The target was an AbiV family abortive infection protein from Lactobacillaceae: MADFDEVKKLFENTTKFRIRGSEEFNRAIDHVVGQLVDSFTLLENGSYGSAVFLSITAMEETAKTTYAISLPYDPETKKKKEHLVNHTEKHNLAISPVFQLGSRLPDTIGAEKVEEMIEWTHTKQLLEIRNKAVYWEPVEENPTFPNDVFDKRFAQELLMFAIESFDDNLVGFSNYSIELSDKTDDLFDKIRQSYILN

The starting binder was this nanobody, numbered sequentially along its chain: QVQLVETGGGSVQAGDSLTLSCAASERDVSIASMGWYRQVPGKEREPVAALRLNGGAANYADSVEGRFTISRDNAKNTMYLRMSSLKPEDTAVYYCAALTRTPDGRHKRYWGQGTQVTVSS

Structure prediction before any mutation:
């Protein structure tokens, strides 16, 4: 089994700093959008497990960035920055505002599917999906590999979900984020067109 | 369509405080975030502070962090910028902006007309 605790320790170290202005924010969202674009590249190449993993990672980085900009300057409460350290909390935060402002995702994949995906963060299922996207598993009859578990349709749904998480959480905090959202909107449309044709 | 009305600008001395207000006329709750920008003549408009309306996240320019606070009254659809410890360098026209999201998920920004803030030595 993979050493999940080492991954958690990396996030613990990175979640202790805050974003100190628009320049650092713009670099953080470039990083997130880069992961979304890279997930699409993996998806187009048929690397569905890797695409799923990177889409979930982009959601986690979205949550970390949202948390880093949400902490008001308060000299007396600096220690509140220590709470965002595990994947489940990051998954919950990444989803929480999603789907309050628009309808393109539920119009594409169905409102029931969207509700199911939201529930995955409350039941730790996104964590299970993340682990299955990276690691092969020995089973009595046959090993299970990531591309045996995830198909194109699932990877498309999850990447569209991750794009909406980025949009709902981070777009609007700088001029650059609005310019960048044109790129992620175009990416969403491209995935949607392929998804509808499936 | 969103209309934004800024109030609260004026002339003050260095070290004084001002609070700017931005009232949004749109009753539709499609506004995703609101923010303040400022412009000095001959320069580009630059961000000062932004507030995500869902969840209350705020971001500040380095030059104003610790001195300025953005907040919102949800019931009145009004955003505030509390500016303290004002410096001559804060002299600018301050613009309110709102970001909305259309049903197809695209973003559209609306601007107010601006309010002058002047800080004398």
């Amino acid at each position: 089994m993979a050493d999940f605790d080492e991954v958690k320790k990396l996030f613990e170290n990175t979640t202790k700093f805050r974003i100190r202005g628009s320049e650092e924010f713009n670099r953080a969202i470039d990083h997130v959008v880069g992961q979304l674009v890279d997930s699409f590249t993996l998806l187009e190449n048929g690397s569905y497990g890797s695409a799923v993993f990177l889409s979930i990672t982009a959601m986690e980085e979205t949550a970390k960035t949202t948390y880093a900009i949400s902490l008001p300057y308060d000299p007396e409460t600096k220690k509140k920055k220590e709470h965002l350290v595990n994947h489940t909390e990051k998954h919950n935060l990444a989803i929480s505002p999603v789907f309050q402002l628009g309808s393109r995702l539920p119009d594409t994949i169905g409102a029931e599917k969207v509700e199911e995906m939201i529930e995955w963060t409350h039941t730790k299922q996104l964590l299970e999906i993340r682990n299955k996207a990276v690691y092969w598993e020995p089973v009595e009859e046959n090993p299970t590999f990531p591309n045996d578990v995830f198909d194109k349709r699932f990877a498309q749904e999850l990447l569209m979900f991750a794009i909406e998480s980025f949009d709902d959480n981070l777009v609007g905090f700088s001029n650059y984020s609005i310019e960048l959202s044109d790129k992620t909107d175009d990416l969403f449309d491209k995935i949607r067109q392929s998804y509808i044709l499936n | 369509q969103v209309q934004l009305v800024e109030t609260g600008g004026g002339s003050v001395q260095a070290g004084d405080s001002l609070t700017l207000s931005c009232a949004a006329s749109e009753r539709d709750v499609s506004i995703a975030s609101m923010g303040w920008y400022r412009q000095v003549p001959g320069k580009e408009r630059e961000p000062v502070a932004a507030l995500r309306l869902n969840g209350g996240a705020a971001n500040y320019a380095d030059s104003v962090e610790g001195r300025f606070t953005i907040s919102r009254d949800n019931a009145k659809n009004t955003m505030y910028l509390r500016m303290s410890s004002l410096k001559p360098e804060d002299t600018a026209v301050y613009y309110c902006a709102a970001l909305t999201r259309t049903p197809d998920g695209r973003h559209k920004r609306y601007w107010g007309q601006g309010t002058q803030v002047t800080v004398s030595s």

The site combined helices and loops. The nanobody's CDR2 lay against the target's I69, S70 and F173, while CDR3 covered the target's V171 and I178 and reached acidic patches around D167 and D185. Nobody measured binding here; every structure and outcome came from a prediction model. Each trial changed the best nanobody so far, which we'll call the reference.

Trial 1 was G56D/R109Q. G56 in CDR2 had no stable contact, while R109 in CDR3 hydrogen-bonded to the target's N175 and lay against I178. Versus the reference, this variant was predicted to be the stronger binder, and it took over. D56 found no partner and Q109 only grazed I178, so the contacts didn't explain the gain.

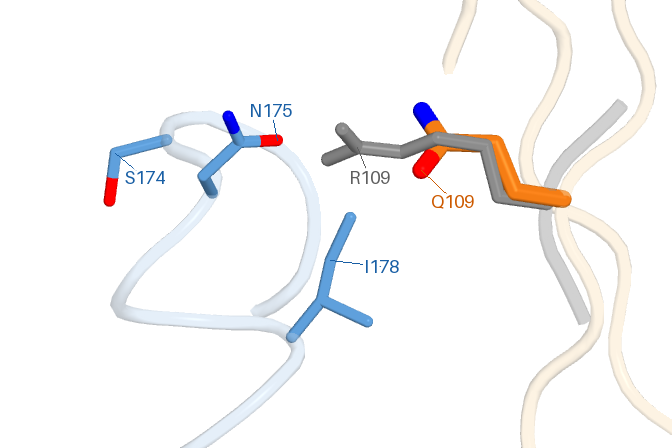
R109Q near target N175 and I178, with the old side chain gray, the new one orange and target residues blue. In every panel, a dashed line is a polar contact in that particular model; only those that persist from model to model count as bonds in the text.

Trial 2 was H107F, in CDR3, where the histidine hydrogen-bonded to the target's D167 and S181 and rested on V171. Predicted binding was about preserved, and the reference stayed. Phenylalanine leaned on the same residues, so its packing perhaps made up for the lost hydrogen bonds.

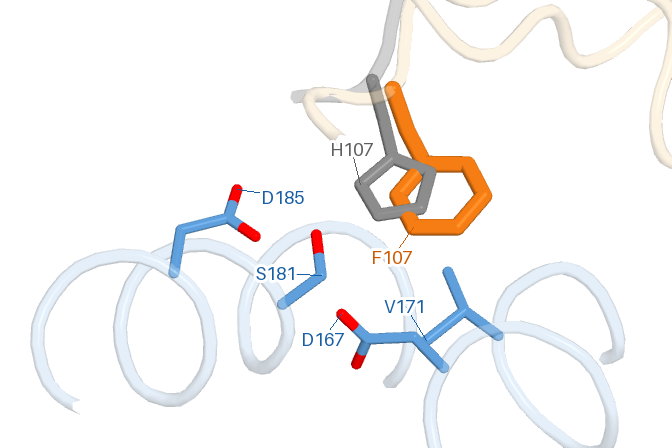
H107F beside target D167, V171 and S181.

Trial 3 was S33V/D104S. S33 in CDR1 brushed the target's V171 and G172, and D104 in CDR3 brushed its R104 and R192. The modeled complex suggested little change in binding, and neither replacement was kept. V33 skimmed target V171 and S104 skimmed target R104, so both positions apparently remained marginal.

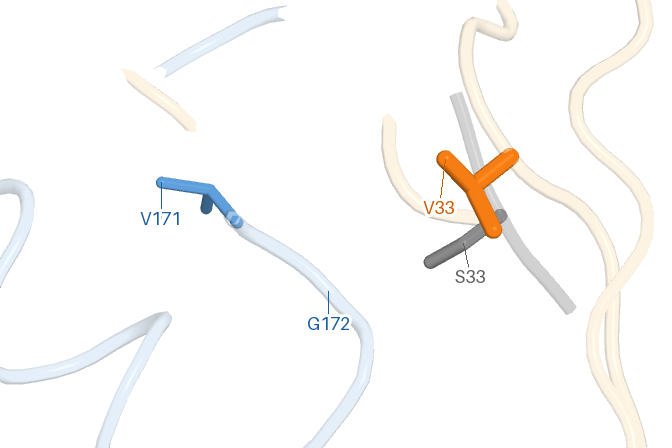
S33V near target V171 and G172.

Trial 4 was L99T/R101S, both in CDR3. L99 sat on the target's V171 and I178, and R101 formed salt bridges with its E164, D167 and D168. This variant was predicted to be the weaker binder, and was dropped. T99 kept only I178, and S101 hardly reached D167. Losing either nonpolar cover or charge pairing could have been responsible.

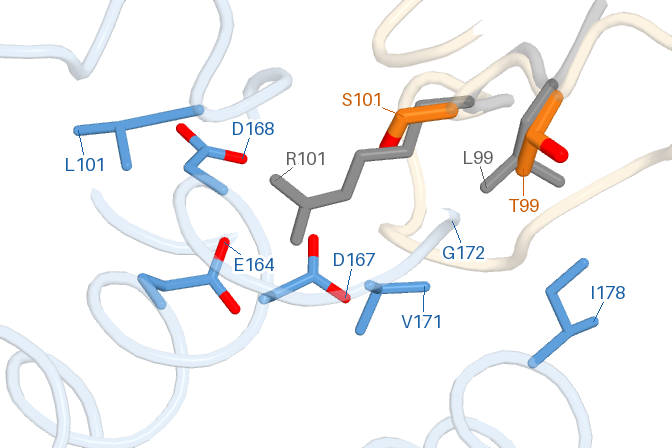
L99T/R101S among target E164, D167, D168, V171 and I178.

Trial 5 was S33V/A57V. S33 still brushed the target's V171 and G172, while A57 in CDR2 met its I69, S70 and F173. Predicted binding was enhanced, making this the reference. V33 now settled against target G172, and V57 against S70 and F173. Extra nonpolar bulk plausibly improved the fit, though neither valine was tested alone.

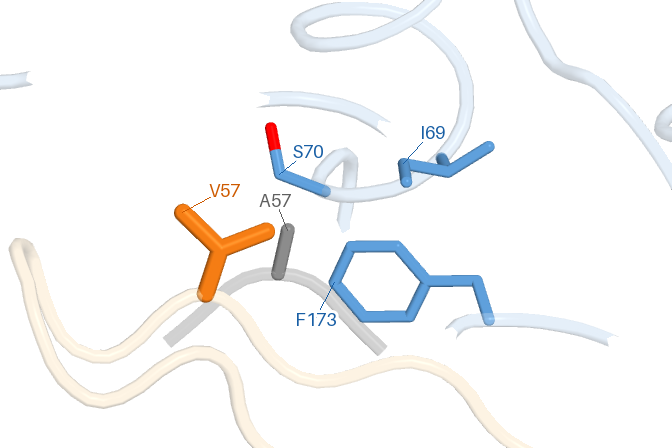
A57V against target I69, S70 and F173.

Trial 6 was G55F/R106S. G55 in CDR2 had no lasting contact, and R106 in CDR3 lay along the target's D185 and paired with D186 and D189. The model suggested much looser binding, so the reference held. F55 reached target P97 and N169, but S106 merely grazed D185. The lost salt bridges were a likely cost, as was putting a ring in place of a flexible glycine.

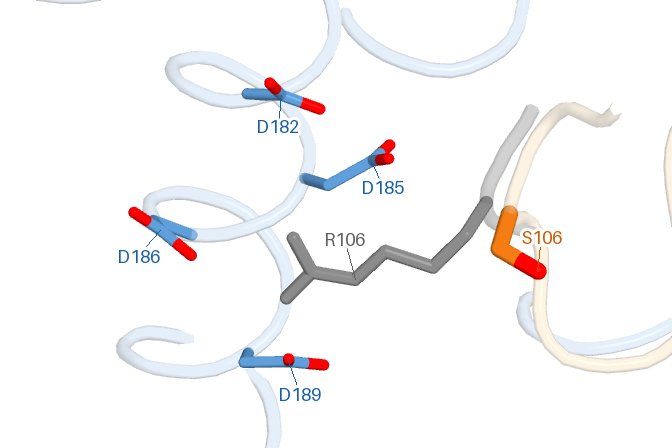
R106S near target D185, D186 and D189.

Trial 7 was N59D/L99Y. N59 in CDR2 rested against the target's I69 and F173, and L99 against its V171 and I178. Versus the reference, this was computed to be a far weaker binder, and was discarded. The model couldn't place it reliably, leaving no contacts to read. A charge beside nonpolar residues, or an oversized ring, might have been the trouble.

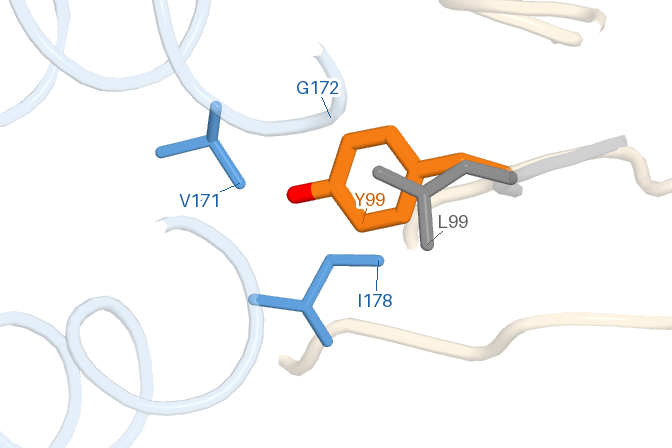
L99Y with target V171, G172 and I178.

Trial 8 was V33S/L99M, changing the valine on the target's G172 and the leucine on its V171 and I178. Predicted binding was greatly diminished, and both replacements were dropped. S33 only skimmed the surface, while M99 kept leucine's partners. Valine's packing or leucine's branched shape may have mattered, but the contacts hardly explained so large a fall.

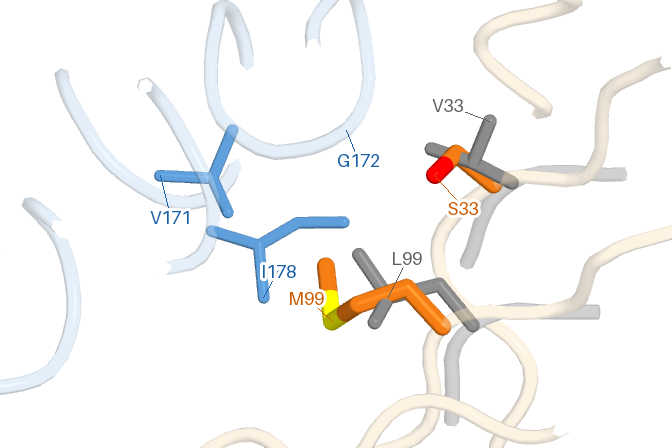
V33S/L99M by target V171, G172 and I178.

Trial 9 was P103Q, in CDR3, where the proline made a backbone hydrogen bond with the target's S103. The modeled complex suggested essentially unchanged binding, and proline stayed. Q103 touched that serine only lightly, so the bond seemed dispensable.

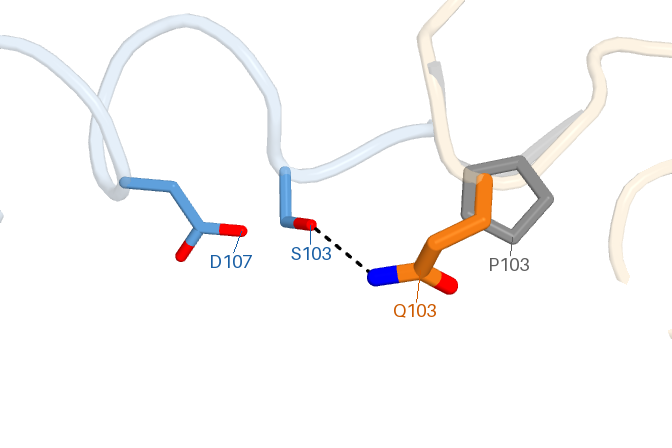
P103Q near target S103 and D107.

Trial 10 was L99Y alone, again changing the leucine over the target's V171 and I178. Versus the reference, this was predicted to be the weaker binder, so leucine remained. Tyrosine met target G172 and I178 but left V171, and the binder's H107 lost its hydrogen bond to target D167. The ring probably fitted this spot less well. The milder fall than in trial 7 suggested that N59D had added to the damage there.

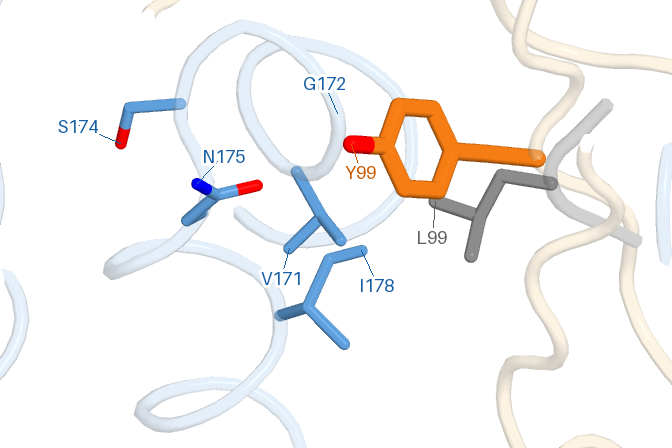
L99Y beside target V171, G172 and I178.

Trial 11 was L99P/R106Q. L99 covered the target's V171 and I178, and R106 bridged to its D186 and D189. Computed binding was sharply diminished, and the pair was rejected. P99 left V171 for G172 while keeping I178, and Q106 lay on D185 and hydrogen-bonded to D189. A neutral amide may have been a poor substitute for charge, and proline may have distorted the loop.

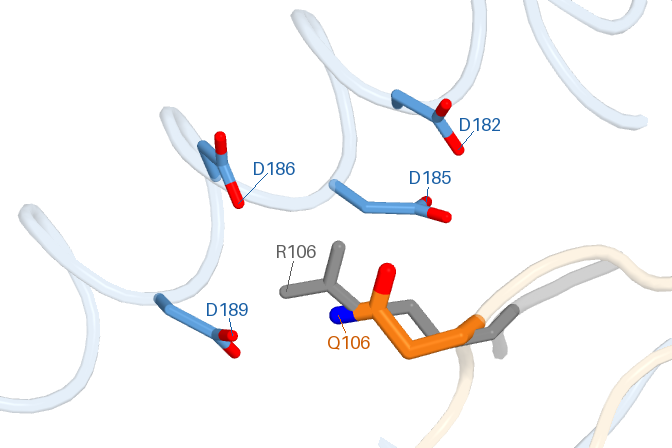
R106Q near target D185, D186 and D189.

Trial 12 was T102S, at a CDR3 threonine with no steady partner. The model suggested tighter binding, and this became the reference. S102 just brushed the target's G102, while the binder's P103 gained a backbone-to-backbone hydrogen bond with target S103. Removing a methyl group perhaps let the loop settle closer.

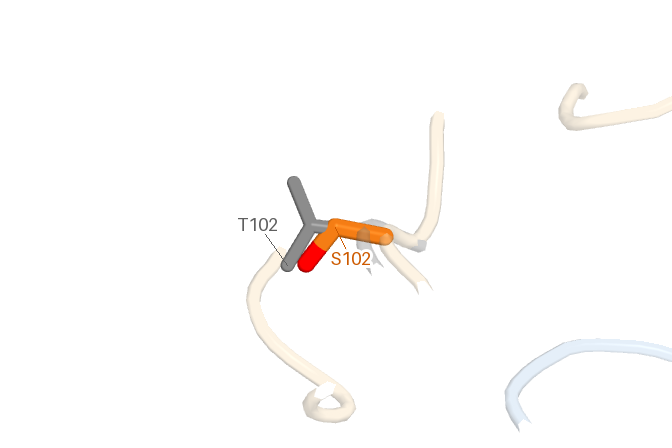
T102S, with no target residue near enough to draw.

Trial 13 was R101G/G105L, both in CDR3. R101 paired with the target's E164 and D167 and hydrogen-bonded to the backbone of its L101. G105 grazed the target's R104, D167 and D185. This variant was predicted to be a much weaker binder, and wasn't kept. G101 only skimmed target L101, L105 found no stable partner, and nearby backbone hydrogen bonds disappeared. Lost charge pairing and a reshaped loop were both plausible causes.

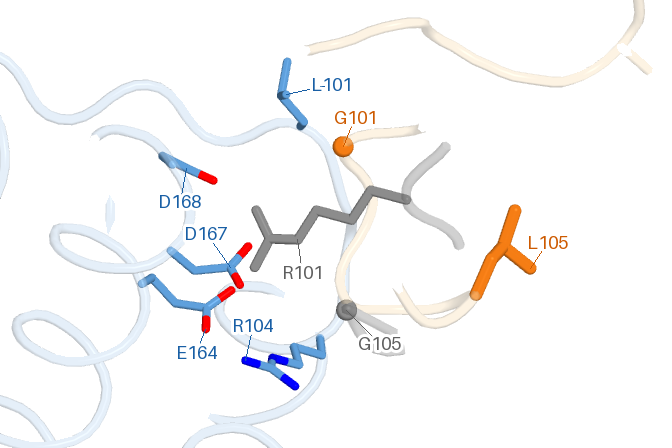
R101G/G105L near target L101, R104, E164 and D167.

Trial 14 was A58T/H107F. A58 in CDR2 lightly touched the target's I69, S70 and F173, and H107 hydrogen-bonded to its D167 and S181. Predicted binding was enhanced, and the pair was carried forward. T58 kept those light contacts, F107 lay against target D167, V171 and S181, and the binder's R52 gained a hydrogen bond to target N169. H107F had been neutral earlier, so threonine or the combination may have helped, but the reference had also changed since then.

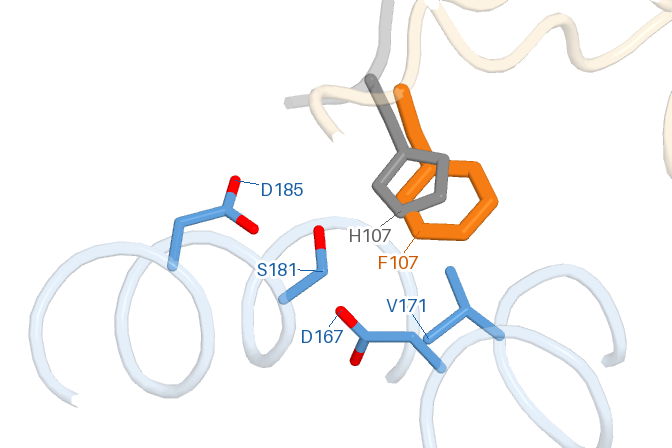
H107F against target D167, V171 and S181.

Trial 15 was G55L/T58D, both in CDR2. G55 had no steady contact, and T58 skimmed the target's I69, S70 and F173. The modeled complex suggested far looser binding, leaving the reference in place. L55 grazed target T66, L93 and N169, and D58 grazed I69 and S70. The binder's V57 came away from I69 and F173, and its V33 from G172, so the new bulk or charge probably unseated this region.

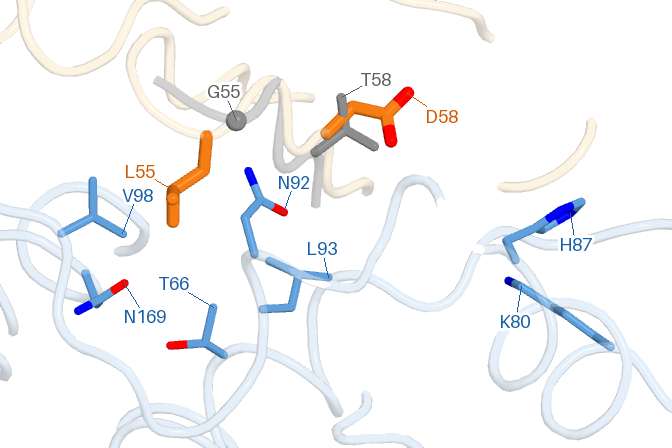
G55L/T58D near target T66, L93 and N169.

Trial 16 was R101L/S102T. R101 rested on the target's L101 and bridged to its E164, D167 and D168, while the binder's S102 brushed target G102. Versus the reference, this was predicted to be a far weaker binder, and was discarded. No trustworthy complex emerged. Leucine couldn't pair with acids, and threonine reversed an earlier gain, so both may have contributed.

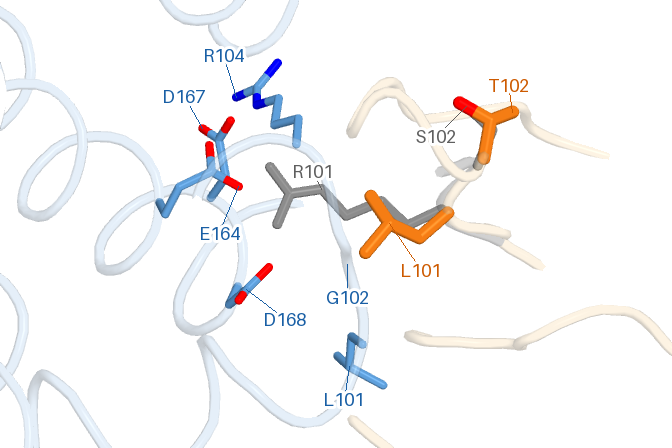
R101L/S102T with target L101, E164, D167 and D168.

The best design overall came from trial 14 and carried S33V/G56D/A57V/A58T/T102S/H107F/R109Q. It was predicted to bind far better than the start, with a confidently modeled interface: QVQLVETGGGSVQAGDSLTLSCAASERDVSIAVMGWYRQVPGKEREPVAALRLNGDVTNYADSVEGRFTISRDNAKNTMYLRMSSLKPEDTAVYYCAALTRSPDGRFKQYWGQGTQVTVSS

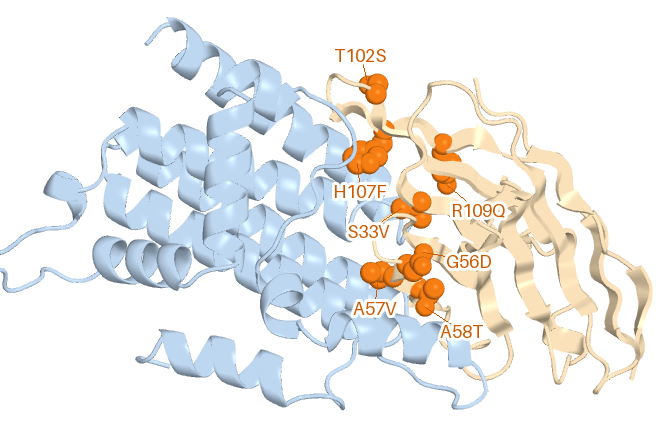
The final complex, with the target pale blue, the binder pale orange and side chains changed from the start as orange spheres.

So what did this target want? The predictions favored positive charge facing its acidic patches, with the binder's R101 at E164, D167 and D168, and its R106 at D185 and D189. Every variant lacking either arginine fared worse, though each carried a second replacement. They also favored nonpolar side chains of moderate size: the binder's L99 over target V171 and I178, V33 on G172, and V57 against I69 and F173. The binder's R52 and N59 added packing on target F173 and hydrogen bonds nearby.

Within the binder, serine was preferred to threonine at 102, position 107 accepted histidine or phenylalanine, and 103 tolerated glutamine. The predictions argued against tyrosine at 99 and, on the evidence of paired replacements only, against threonine, methionine or proline there, bulk in place of G55 or G105, and aspartate at 58 or 59.